Substitutions in an antibody against a bacterial nucleotidyltransferase domain-containing protein

The target is a nucleotidyltransferase domain-containing protein from bacteria: MLLHSPALNHATPSSEAVETLEEAVRRLVQHLAPERIYLFGSLSRAEATPDSDIDLLVIVSESSLPRHRREALAYQSLWGMTAPIDVIVMTREEFQRGQQVSTSLPSTVIREGILLYERSKNG

The starting antibody Fv, with each chain numbered sequentially, is: VH: QVQLQESGPGLVKPSQTLSLTCSFSGFSLSIRHTLAGWIRQPSGKGLEWLAHINYQGYKFYNPSLKSRLTISKDTSKNQVSLKITSVTAADTAVYFCARHQSSENYFESWGQGTLVTVSS VL: DIQMTQSTSSLSASVGDRVTITCRASQSVSKGFNWYQQKPGKAVKLLIYWKSKLYSGVPSRFSGSGSGTDYTLTISSLQQEDFATYFCQQSQSLPITFGQGTKLEIK

Co-folded model of the target and the binder:
């Protein structure tokens, strides 16, 4: 499990929150085979409340599916989790293109998101 | 207070499409982390989950029936609908609308059910 | 798929009896194992969730427990209004699945 990011450790989240993030990442990796998964939103900024959503950005290498169909697959893989999780799924190209706009989600994630998972280049 | 009311055709001929509607009162389909959808019970048999749709519009189908099912919602009418294509006698059942809480993983509210008979 | 099995289809009991209804799952279920009460012509009611947590407004005579893949619903002192069908259900994994039900009848 790859949730031992230095940035996440500095936030010092509860063990329940860490377990929830680890399980969500495990399921998303298993079903979507992503390159990267980022945490963003209030939890990434240490501004979370007990009712805050977990906001995840999943980046896949490529996809023939429209974005909402990719996200439907992500939500199916997260079925049964009781924590409130919101997921966005972008291709690498969509993520790179979005970085050209400073107020976009990709640019925001680069500035303040926490990398939770990155695919091994040697594996 | 929260009430779910199923509406259906009663009788459908084989090979036709069965259409069901569930109307909600005392509850909004836009409430976060909740799903609405359908469960059926053939006479003398167990309950079978069919489909649910969440507050964002993402759909969850029983894979054994997925090719024949379409779930949709109309948030402005506070309604959820199900279509089942190419019906046979095996689709004869009482159809229940139900609300599922994903934060707790249970069915919180059910309708009373509506009987649909598939008959020549 | 997680299969839910209630091996007893009906039980007869008297008011005041302690009643135990069992359910077996083909895999362990924790957050998402639930018990419901079904009466003819009435909406299904949730009784117990997450194996053992009592749903709001449900009388304390109802309790649930589970170990491994075996789960029980217990009614400590049966009341007249408790004659109904009881079924287990899981939402941990898709597809959502139900036990076949156990009908509790007046002796």
């Amino acid at each position: 499990m790859l949730l031992h990011s230095p940035a996440l450790n500095h936030a010092t989240p509860s063990s329940e929150a860490v377990e929830t993030l680890e399980e969500a990442v495990r399921r998303l990796v298993q079903h979507l085979a992503p390159e990267r998964i980022y945490l963003f939103g209030s939890l990434s900024r240490a501004e979370a409340t007990p009712d805050s959503d977990i906001d995840l950005l999943v980046i896949v290498s490529e996809s023939s599916l429209p974005r909402h169909r990719r996200e439907a697959l992500a939500y199916q893989s997260l079925w049964g989790m009781t924590a409130p999780i919101d997921v966005i799924v972008m291709t690498r190209e969509e993520f790179q293109r979005g970085q050209q706009v400073s107020t976009s989600l990709p640019s925001t994630v680069i500035r303040e998101g926490i990398l939770l998972y990155e695919r091994s280049k040697n594996g | 207070q929260v009430q779910l009311q199923e509406s259906g055709p009663g009788l459908v001929k084989p090979s036709q499409t069965l259409s069901l509607t569930c109307s909600f009162s005392g509850f909004s389909l836009s409430i976060r982390h909740t799903l609405a959808g359908w469960i059926r019970q053939p006479s003398g048999k167990g309950l079978e989950w069919l489909a649910h749709i969440n507050y964002q519009g993402y759909k969850f189908y029983n894979p054994s029936l997925k090719s024949r099912l379409t779930i949709s919602k109309d948030t402005s009418k506070n309604q959820v609908s199900l279509k089942i294509t190419s019906v046979t006698a095996a689709d004869t059942a009482v159809y229940f609308c139900a609300r599922h809480q994903s934060s707790e993983n249970y069915f919180e509210s059910w309708g009373q059910g509506t009987l649909v008979t598939v008959s020549s | 798929d997680i299969q839910m099995t209630q091996s007893t289809s009906s039980l007869s009991a008297s008011v005041g009896d302690r009643v135990t209804i069992t359910c077996r799952a083909s895999q362990s279920v924790s957050k998402g194992f639930n018990w419901y009460q079904q009466k003819p012509g009435k909406a299904v009611k949730l009784l117990i969730y997450w194996k053992s947590k009592l749903y709001s407004g449900v009388p304390s005579r109802f309790s649930g427990s589970g170990s491994g893949t075996d789960y029980t619903l217990t009614i400590s002192s049966l009341q007249q209004e408790d004659f109904a069908t009881y079924f287990c259900q899981q939402s941990q994994s898709l597809p959502i699945t139900f036990g076949q039900g156990t009908k509790l009848e007046i002796k």

All structures and binding outcomes here are computed predictions, not laboratory measurements.

Round 1 puts histidine in place of heavy-chain Tyr58 and threonine in place of light-chain Lys31. The tyrosine lies against target Glu71, Ala72 and Tyr75 and hydrogen-bonds to Glu71, while the lysine touches target Thr82. Relative to the starting design, this variant is predicted to bind far worse. It cannot be placed reliably on the target, so contacts offer no explanation. The starting design remains the current lead.

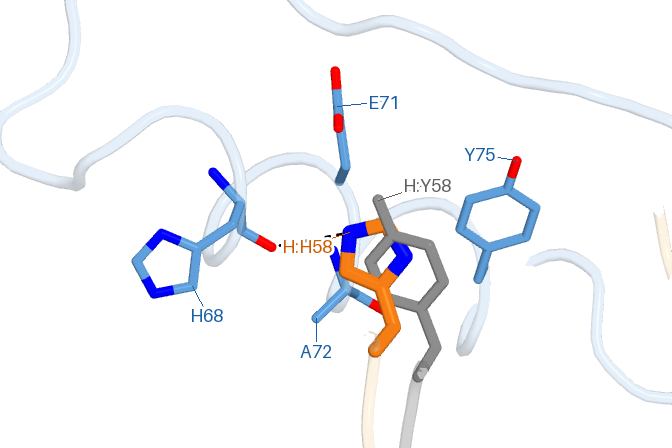
Histidine in place of heavy-chain Tyr58, with the old side chain gray, the new one orange, and target His68, Glu71, Ala72 and Tyr75 blue. Only one of the repeated predictions is pictured each time, with dashes for its possible hydrogen bonds; the text goes by what most predictions agree on, which may be fewer bonds.

Round 2 tries lysine in place of heavy-chain Arg32, which forms salt bridges with target Asp53 and Asp86, and phenylalanine in place of heavy-chain Leu35, which touches target Trp79. Upon these substitutions, the complex is predicted to form much less readily, and both are dropped. No dependable bound structure emerges. Phenylalanine might crowd Trp79, but this round cannot separate the two changes.

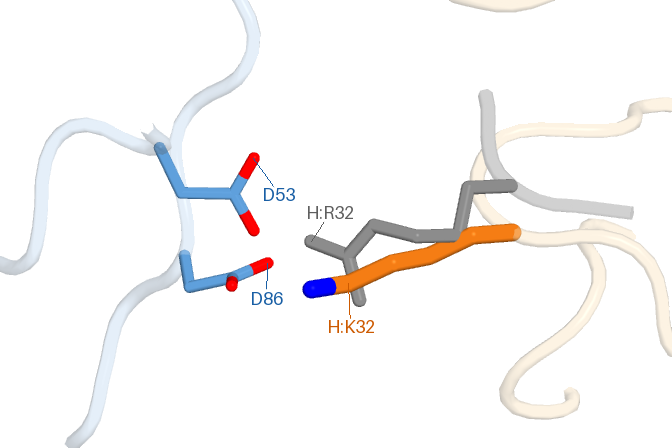
Lysine in place of heavy-chain Arg32, overlaid on the earlier design's pose, with target Asp53 and Asp86.

Round 3 puts asparagine in place of light-chain Gly32, which has no consistent target contact. This variant is expected to bind about as tightly as the current lead and is not kept. Asn32 hydrogen-bonds to the target backbone at Gly80, and heavy-chain Asn105 does so at Met81. Lost packing on target Trp79 and Thr82 may offset these gains.

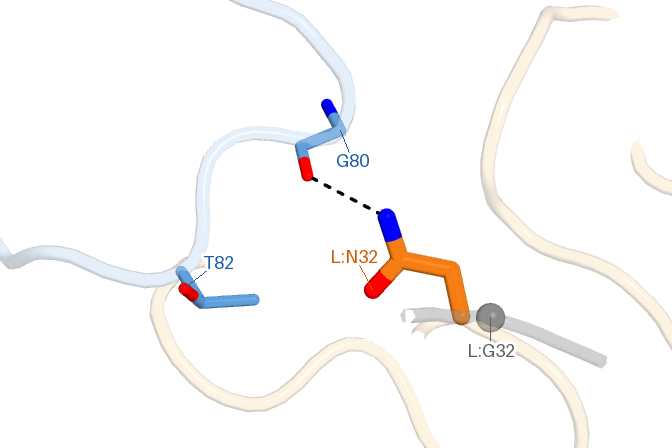
Asparagine in place of light-chain Gly32, with target Gly80 and Thr82.

Round 4 tests arginine in place of heavy-chain Lys59, which grazes target Gln76, and leucine in place of heavy-chain His100, which rests against target Trp79. Relative to the current lead, the variant is predicted to bind about the same, and the lead stands. Arg59 remains marginal and Leu100 makes no lasting contact, suggesting that the histidine's packing is dispensable.

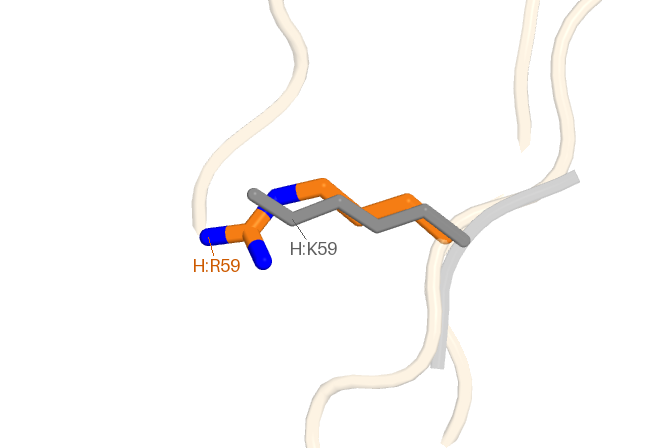
Arginine in place of heavy-chain Lys59, with no target residue near enough to draw.

Round 5 returns to lysine in place of heavy-chain Arg32, the partner of target Asp53 and Asp86, now with isoleucine in place of light-chain Ser93, which skims target Trp79. With these substitutions, the complex is predicted to form more readily, and the variant becomes the current lead. Lys32 keeps a salt bridge to Asp53, while Ile93 still only skims Trp79. These contacts do not explain the gain, and neither change can be credited alone. Since lysine is tolerated here, phenylalanine looks the likelier problem in round 2.

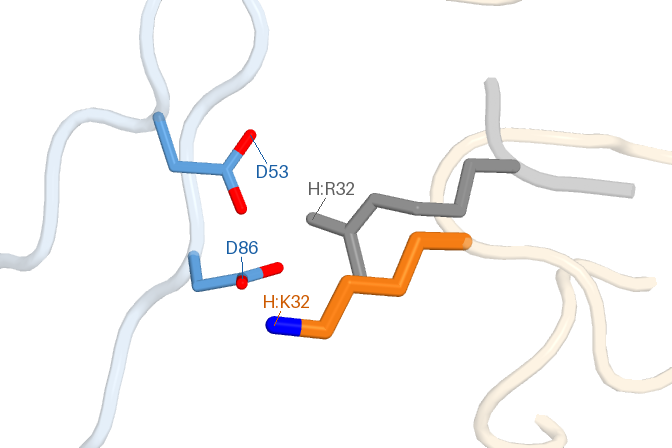
Lysine in place of heavy-chain Arg32, with target Asp53 and Asp86.

Round 6 alters the third heavy-chain binding loop, with glutamine in place of Ser102 and glycine in place of Ser103. The first serine brushes target Met81, and the second sits against target Ala83 and Pro84. This variant is expected to bind more tightly than the current lead and replaces it. Gln102 reaches Pro84 and hydrogen-bonds to the backbone of target Ile85, while Gly103 makes only faint contact. Heavy-chain Asn105 gains a bond to the Met81 backbone. The longer polar side chain may benefit from a small, flexible neighbor, though their contributions are not separated.

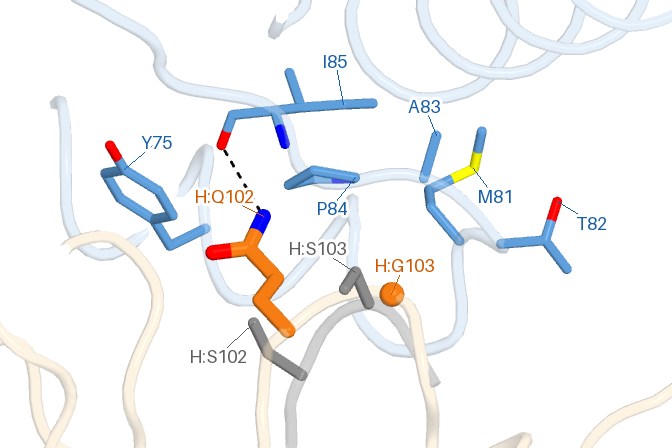
Glutamine and glycine in place of heavy-chain Ser102 and Ser103, with target Tyr75 and Met81 through Ile85.

Round 7 puts lysine in place of heavy-chain Gln56, a second-loop residue that hydrogen-bonds to target Tyr75. Relative to the current lead, the variant is predicted to bind better, and it is carried forward. Lys56 keeps that bond, lies against Tyr75, and adds a salt bridge to target Asp86 and a hydrogen bond to the backbone of target Val87. Heavy-chain Lys32 now pairs with target Asp55 and touches Asp86 without a salt bridge. Lysine likely suits this spot because its hydrocarbon stem can cover the ring while its charged tip reaches the acid.

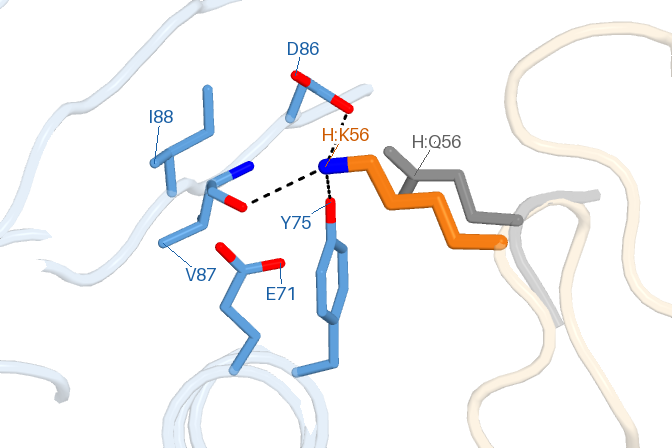
Lysine in place of heavy-chain Gln56, with target Glu71, Tyr75, Asp86, Val87 and Ile88.

Round 8 combines arginine in place of heavy-chain His33 with valine in place of light-chain Ile96. The histidine hydrogen-bonds to target Asp53 and also touches Pro84, Ile85 and Asp86, while the isoleucine meets target Trp79. Upon these substitutions, the modelled complex forms about as readily, and neither is kept. Arg33 forms salt bridges with Asp53 and Asp86, and Val96 still meets Trp79, which gains contacts from heavy-chain His52 and light-chain Ser91. Heavy-chain Lys32 loses both its salt bridges, however, so the gains and losses may cancel.

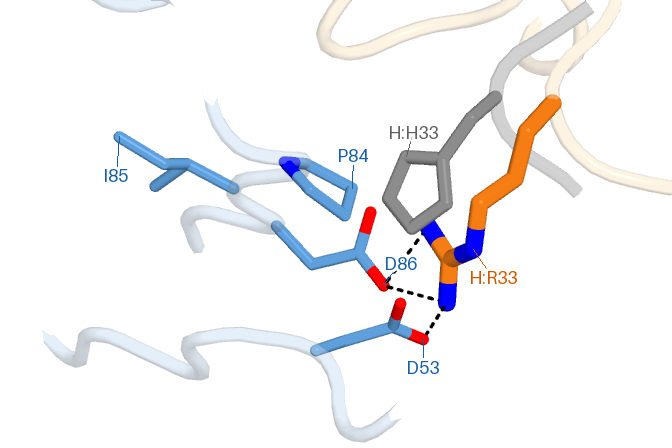
Arginine in place of heavy-chain His33, with target Asp53, Pro84, Ile85 and Asp86.

Round 9 tests arginine in place of heavy-chain His33 alone, removing the same ring from beside target Asp53 and Pro84 through Asp86. This variant is expected to bind much less tightly than the current lead and is discarded. Arg33 pairs with Asp53 but reaches toward target Asp51, leaving Ile85 and Asp86, and several polar contacts elsewhere disappear. The compact histidine seems to fit better, and the light-chain valine apparently compensates for arginine in round 8.

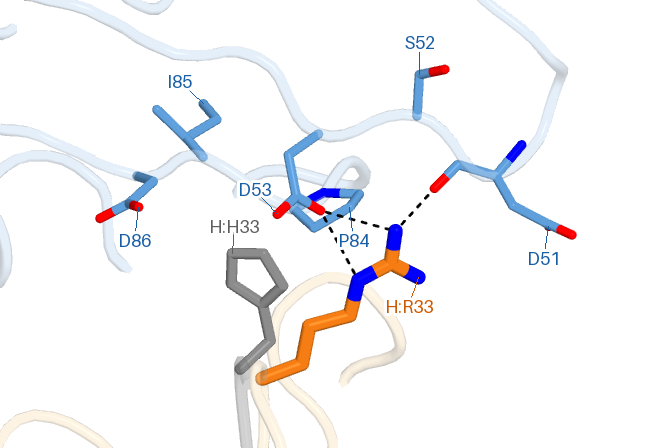
Arginine in place of heavy-chain His33, with target Asp51 through Asp53 and Pro84 through Asp86.

Round 10 puts leucine in place of heavy-chain Phe60, whose ring spans target Tyr75, Gln76 and Trp79. Relative to the current lead, the variant is predicted to bind far worse, so phenylalanine stays. Leu60 no longer reaches Tyr75, and heavy-chain Lys56 and Lys59 lose hydrogen bonds to the target. The broad ring may help seat the whole loop against the target helix.

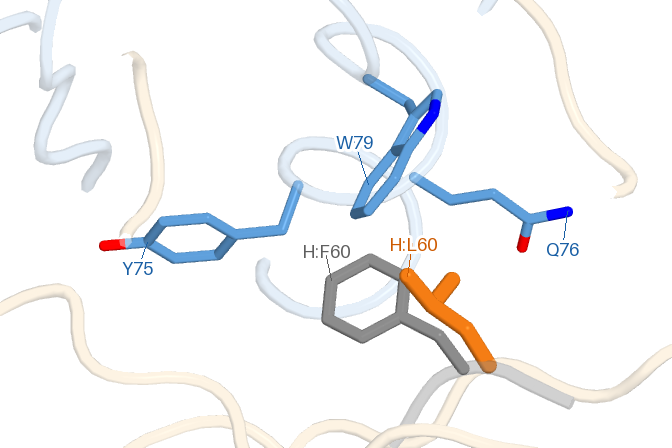
Leucine in place of heavy-chain Phe60, with target Tyr75, Gln76 and Trp79.

Round 11 tries arginine in place of heavy-chain Phe60, on that same patch, and alanine in place of heavy-chain Gly103, which lightly brushes target Met81 through Pro84. With this pair, the complex is predicted to form far less readily, and the lead is unchanged. Ala103 settles against Ala83 and Pro84, but Arg60 touches only target Gln76. Lost packing on both aromatic target residues is a plausible cause, although alanine may contribute.

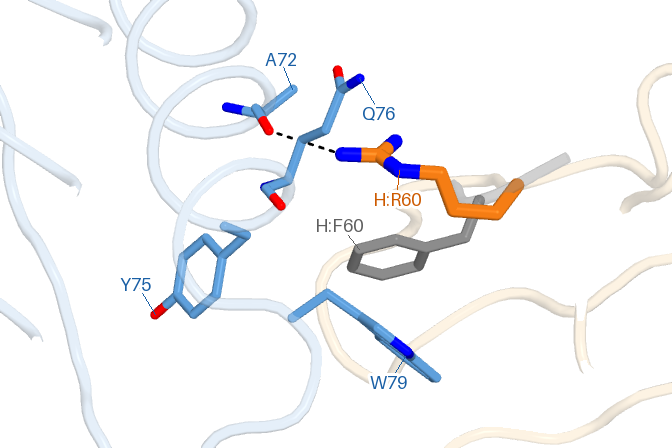
Arginine in place of heavy-chain Phe60, with target Ala72, Tyr75, Gln76 and Trp79.

Round 12 puts aspartate in place of heavy-chain Gly57, which has no regular target partner, and valine in place of heavy-chain Phe60, the neighbor of target Tyr75, Gln76 and Trp79. The variant is expected to bind less tightly than the current lead and is set aside. Asp57 hardly reaches target His68, and Val60 retains all three neighbors, while heavy-chain Lys32 and His33 lose some contacts. A small branched side chain may touch the same residues without covering them as a ring does.

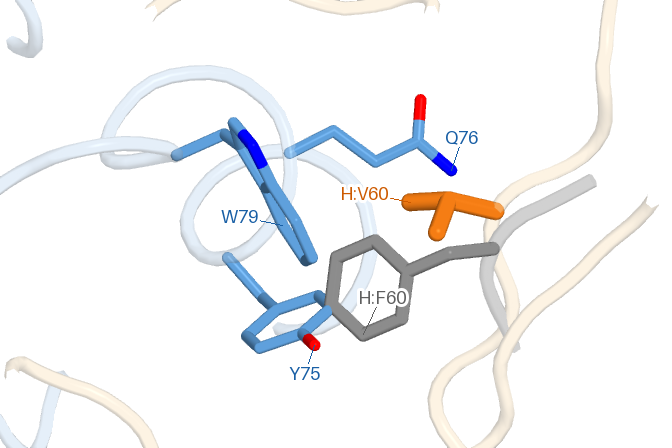
Valine in place of heavy-chain Phe60, with target Tyr75, Gln76 and Trp79.

Round 13 tests tyrosine in place of heavy-chain Gln102, which hydrogen-bonds to the backbone of target Ile85. Relative to the current lead, the variant is predicted to bind worse, so glutamine stays. Tyr102 lies against target Leu78 and Ile85 and bonds to the Leu78 backbone instead. The added packing apparently fails to make up for the amide's bond to the target strand.

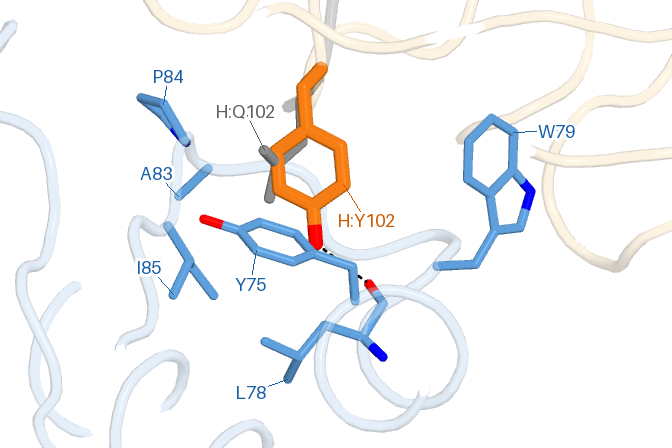
Tyrosine in place of heavy-chain Gln102, with target Tyr75, Leu78, Trp79, Ala83, Pro84 and Ile85.

Round 14 pairs leucine in place of heavy-chain Phe60 with aspartate in place of light-chain Ser91. The phenylalanine covers target Tyr75, Gln76 and Trp79, and the serine's backbone hydrogen-bonds to Trp79. Upon these substitutions, the modelled complex forms much less readily, and both are dropped. Both new residues keep those contacts, although heavy-chain His33 and Tyr55 lose some of theirs. Leucine alone is already costly in round 10, so any penalty from the new charge is uncertain.

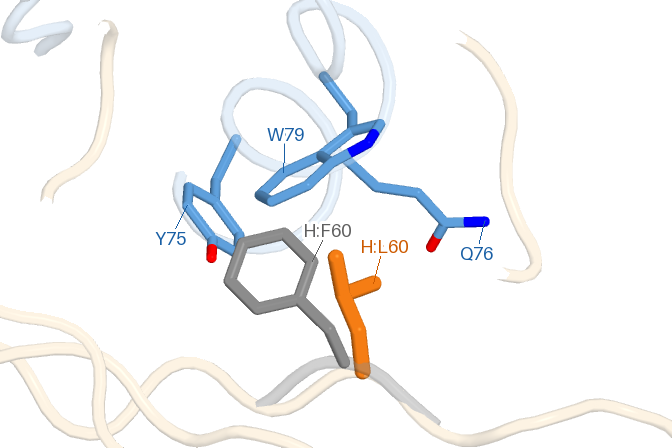
Leucine in place of heavy-chain Phe60, beside target Tyr75, Gln76 and Trp79.

Round 15 puts isoleucine in place of heavy-chain Phe60, again facing target Tyr75, Gln76 and Trp79. This variant is expected to bind far less tightly than the current lead and is not kept. Ile60 reaches only Trp79, and heavy-chain Lys56 and Lys59 lose the same hydrogen bonds as in round 10. Hydrophobicity alone seems insufficient without the ring's size and flat shape.

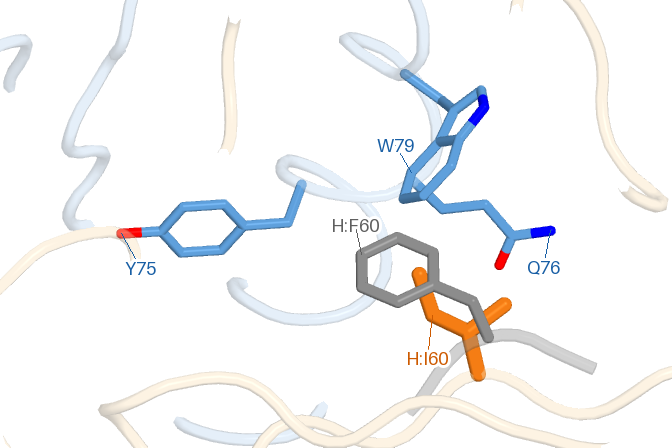
Isoleucine in place of heavy-chain Phe60, with target Tyr75, Gln76 and Trp79.

Round 16 tries serine in place of light-chain Gln92, which hydrogen-bonds to the backbone of target Gly80. Relative to the current lead, the variant is predicted to bind about the same, and the lead stands. The shorter Ser92 loses the bond and only grazes target Trp79 and Gly80, suggesting that this bond adds little.

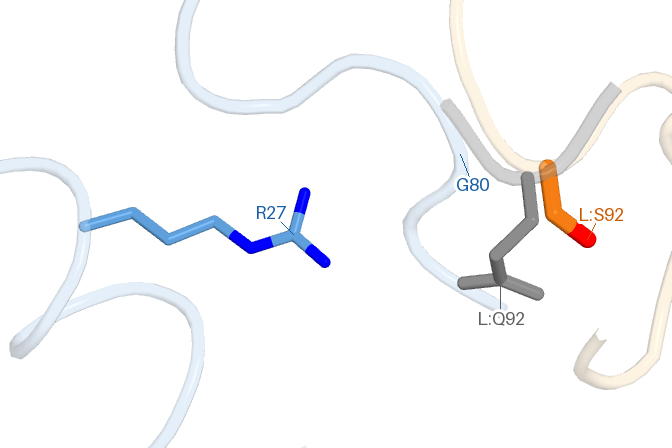
Serine in place of light-chain Gln92, with target Arg27 and Gly80.

Round 17 puts glutamine in place of heavy-chain Tyr58 and arginine in place of light-chain Leu94. The tyrosine lies along target His68, Glu71, Ala72 and Tyr75, bonding to Glu71, while the leucine touches target Trp79. With this pair, the complex is predicted to form less readily, and neither is kept. Gln58 hydrogen-bonds to His68 and the Ala72 backbone but loses Glu71. Arg94 bonds to target Gln76 and still touches Trp79, whose heavy-chain partners change. The new polar bonds may not repay the altered packing, though neither substitution is tested alone.

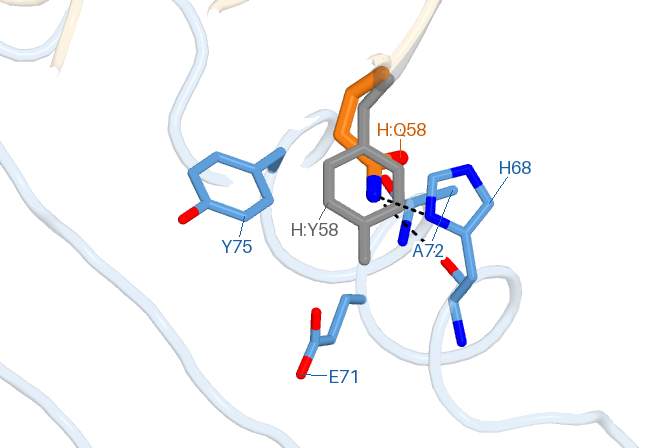
Glutamine in place of heavy-chain Tyr58, with target His68, Glu71, Ala72 and Tyr75.

The best design overall is the lead from round 7, which has a confidently modelled interface and is predicted to bind far better than the start. It carries heavy-chain Lys32, Lys56, Gln102 and Gly103, and light-chain Ile93.

Its sequence is: VH: QVQLQESGPGLVKPSQTLSLTCSFSGFSLSIKHTLAGWIRQPSGKGLEWLAHINYKGYKFYNPSLKSRLTISKDTSKNQVSLKITSVTAADTAVYFCARHQQGENYFESWGQGTLVTVSS VL: DIQMTQSTSSLSASVGDRVTITCRASQSVSKGFNWYQQKPGKAVKLLIYWKSKLYSGVPSRFSGSGSGTDYTLTISSLQQEDFATYFCQQSQILPITFGQGTKLEIK

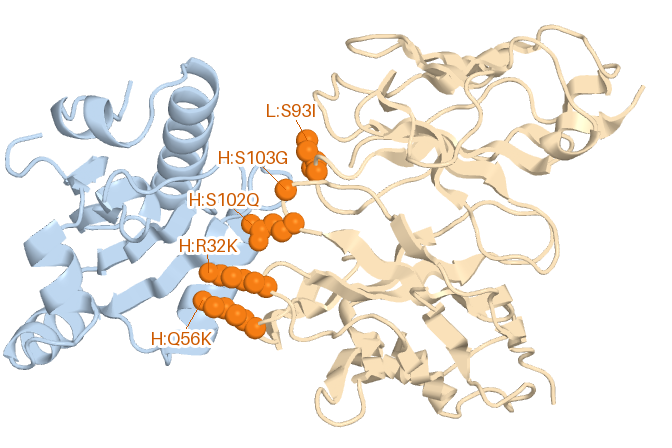
The whole final complex, with the target pale blue, the antibody pale orange, and side chains that differ from the start as orange spheres.

Against this target, the predictions favor well-placed positive charge facing its acidic Asp53, Asp55 and Asp86. Lysines at heavy-chain positions 32 and 56 supply it, and Lys56 is the only improvement to the lead traced to a single substitution. Beside them, heavy-chain position 33 is best left as histidine, since arginine alone is strongly disfavored. For the target's Met81 to Ile85 stretch, the predictions favor heavy-chain Gln102 together with Gly103, with the amides of Gln102 and heavy-chain Asn105 bonding to the target backbone.

Along the target helix bearing Tyr75, the predictions favor aromatic rings, most clearly heavy-chain Phe60 and more tentatively heavy-chain Tyr58, which is changed only in pairs. Phe60 also joins heavy-chain Leu35 and light-chain Leu94 and Ile96 in a hydrophobic lining around target Trp79. Heavy-chain positions 59 and 100 and light-chain positions 32 and 92 appear more forgiving. The predictions argue against aliphatic or charged replacements for heavy-chain Phe60, tyrosine at heavy-chain position 102 and, less certainly, extra bulk at heavy-chain position 35.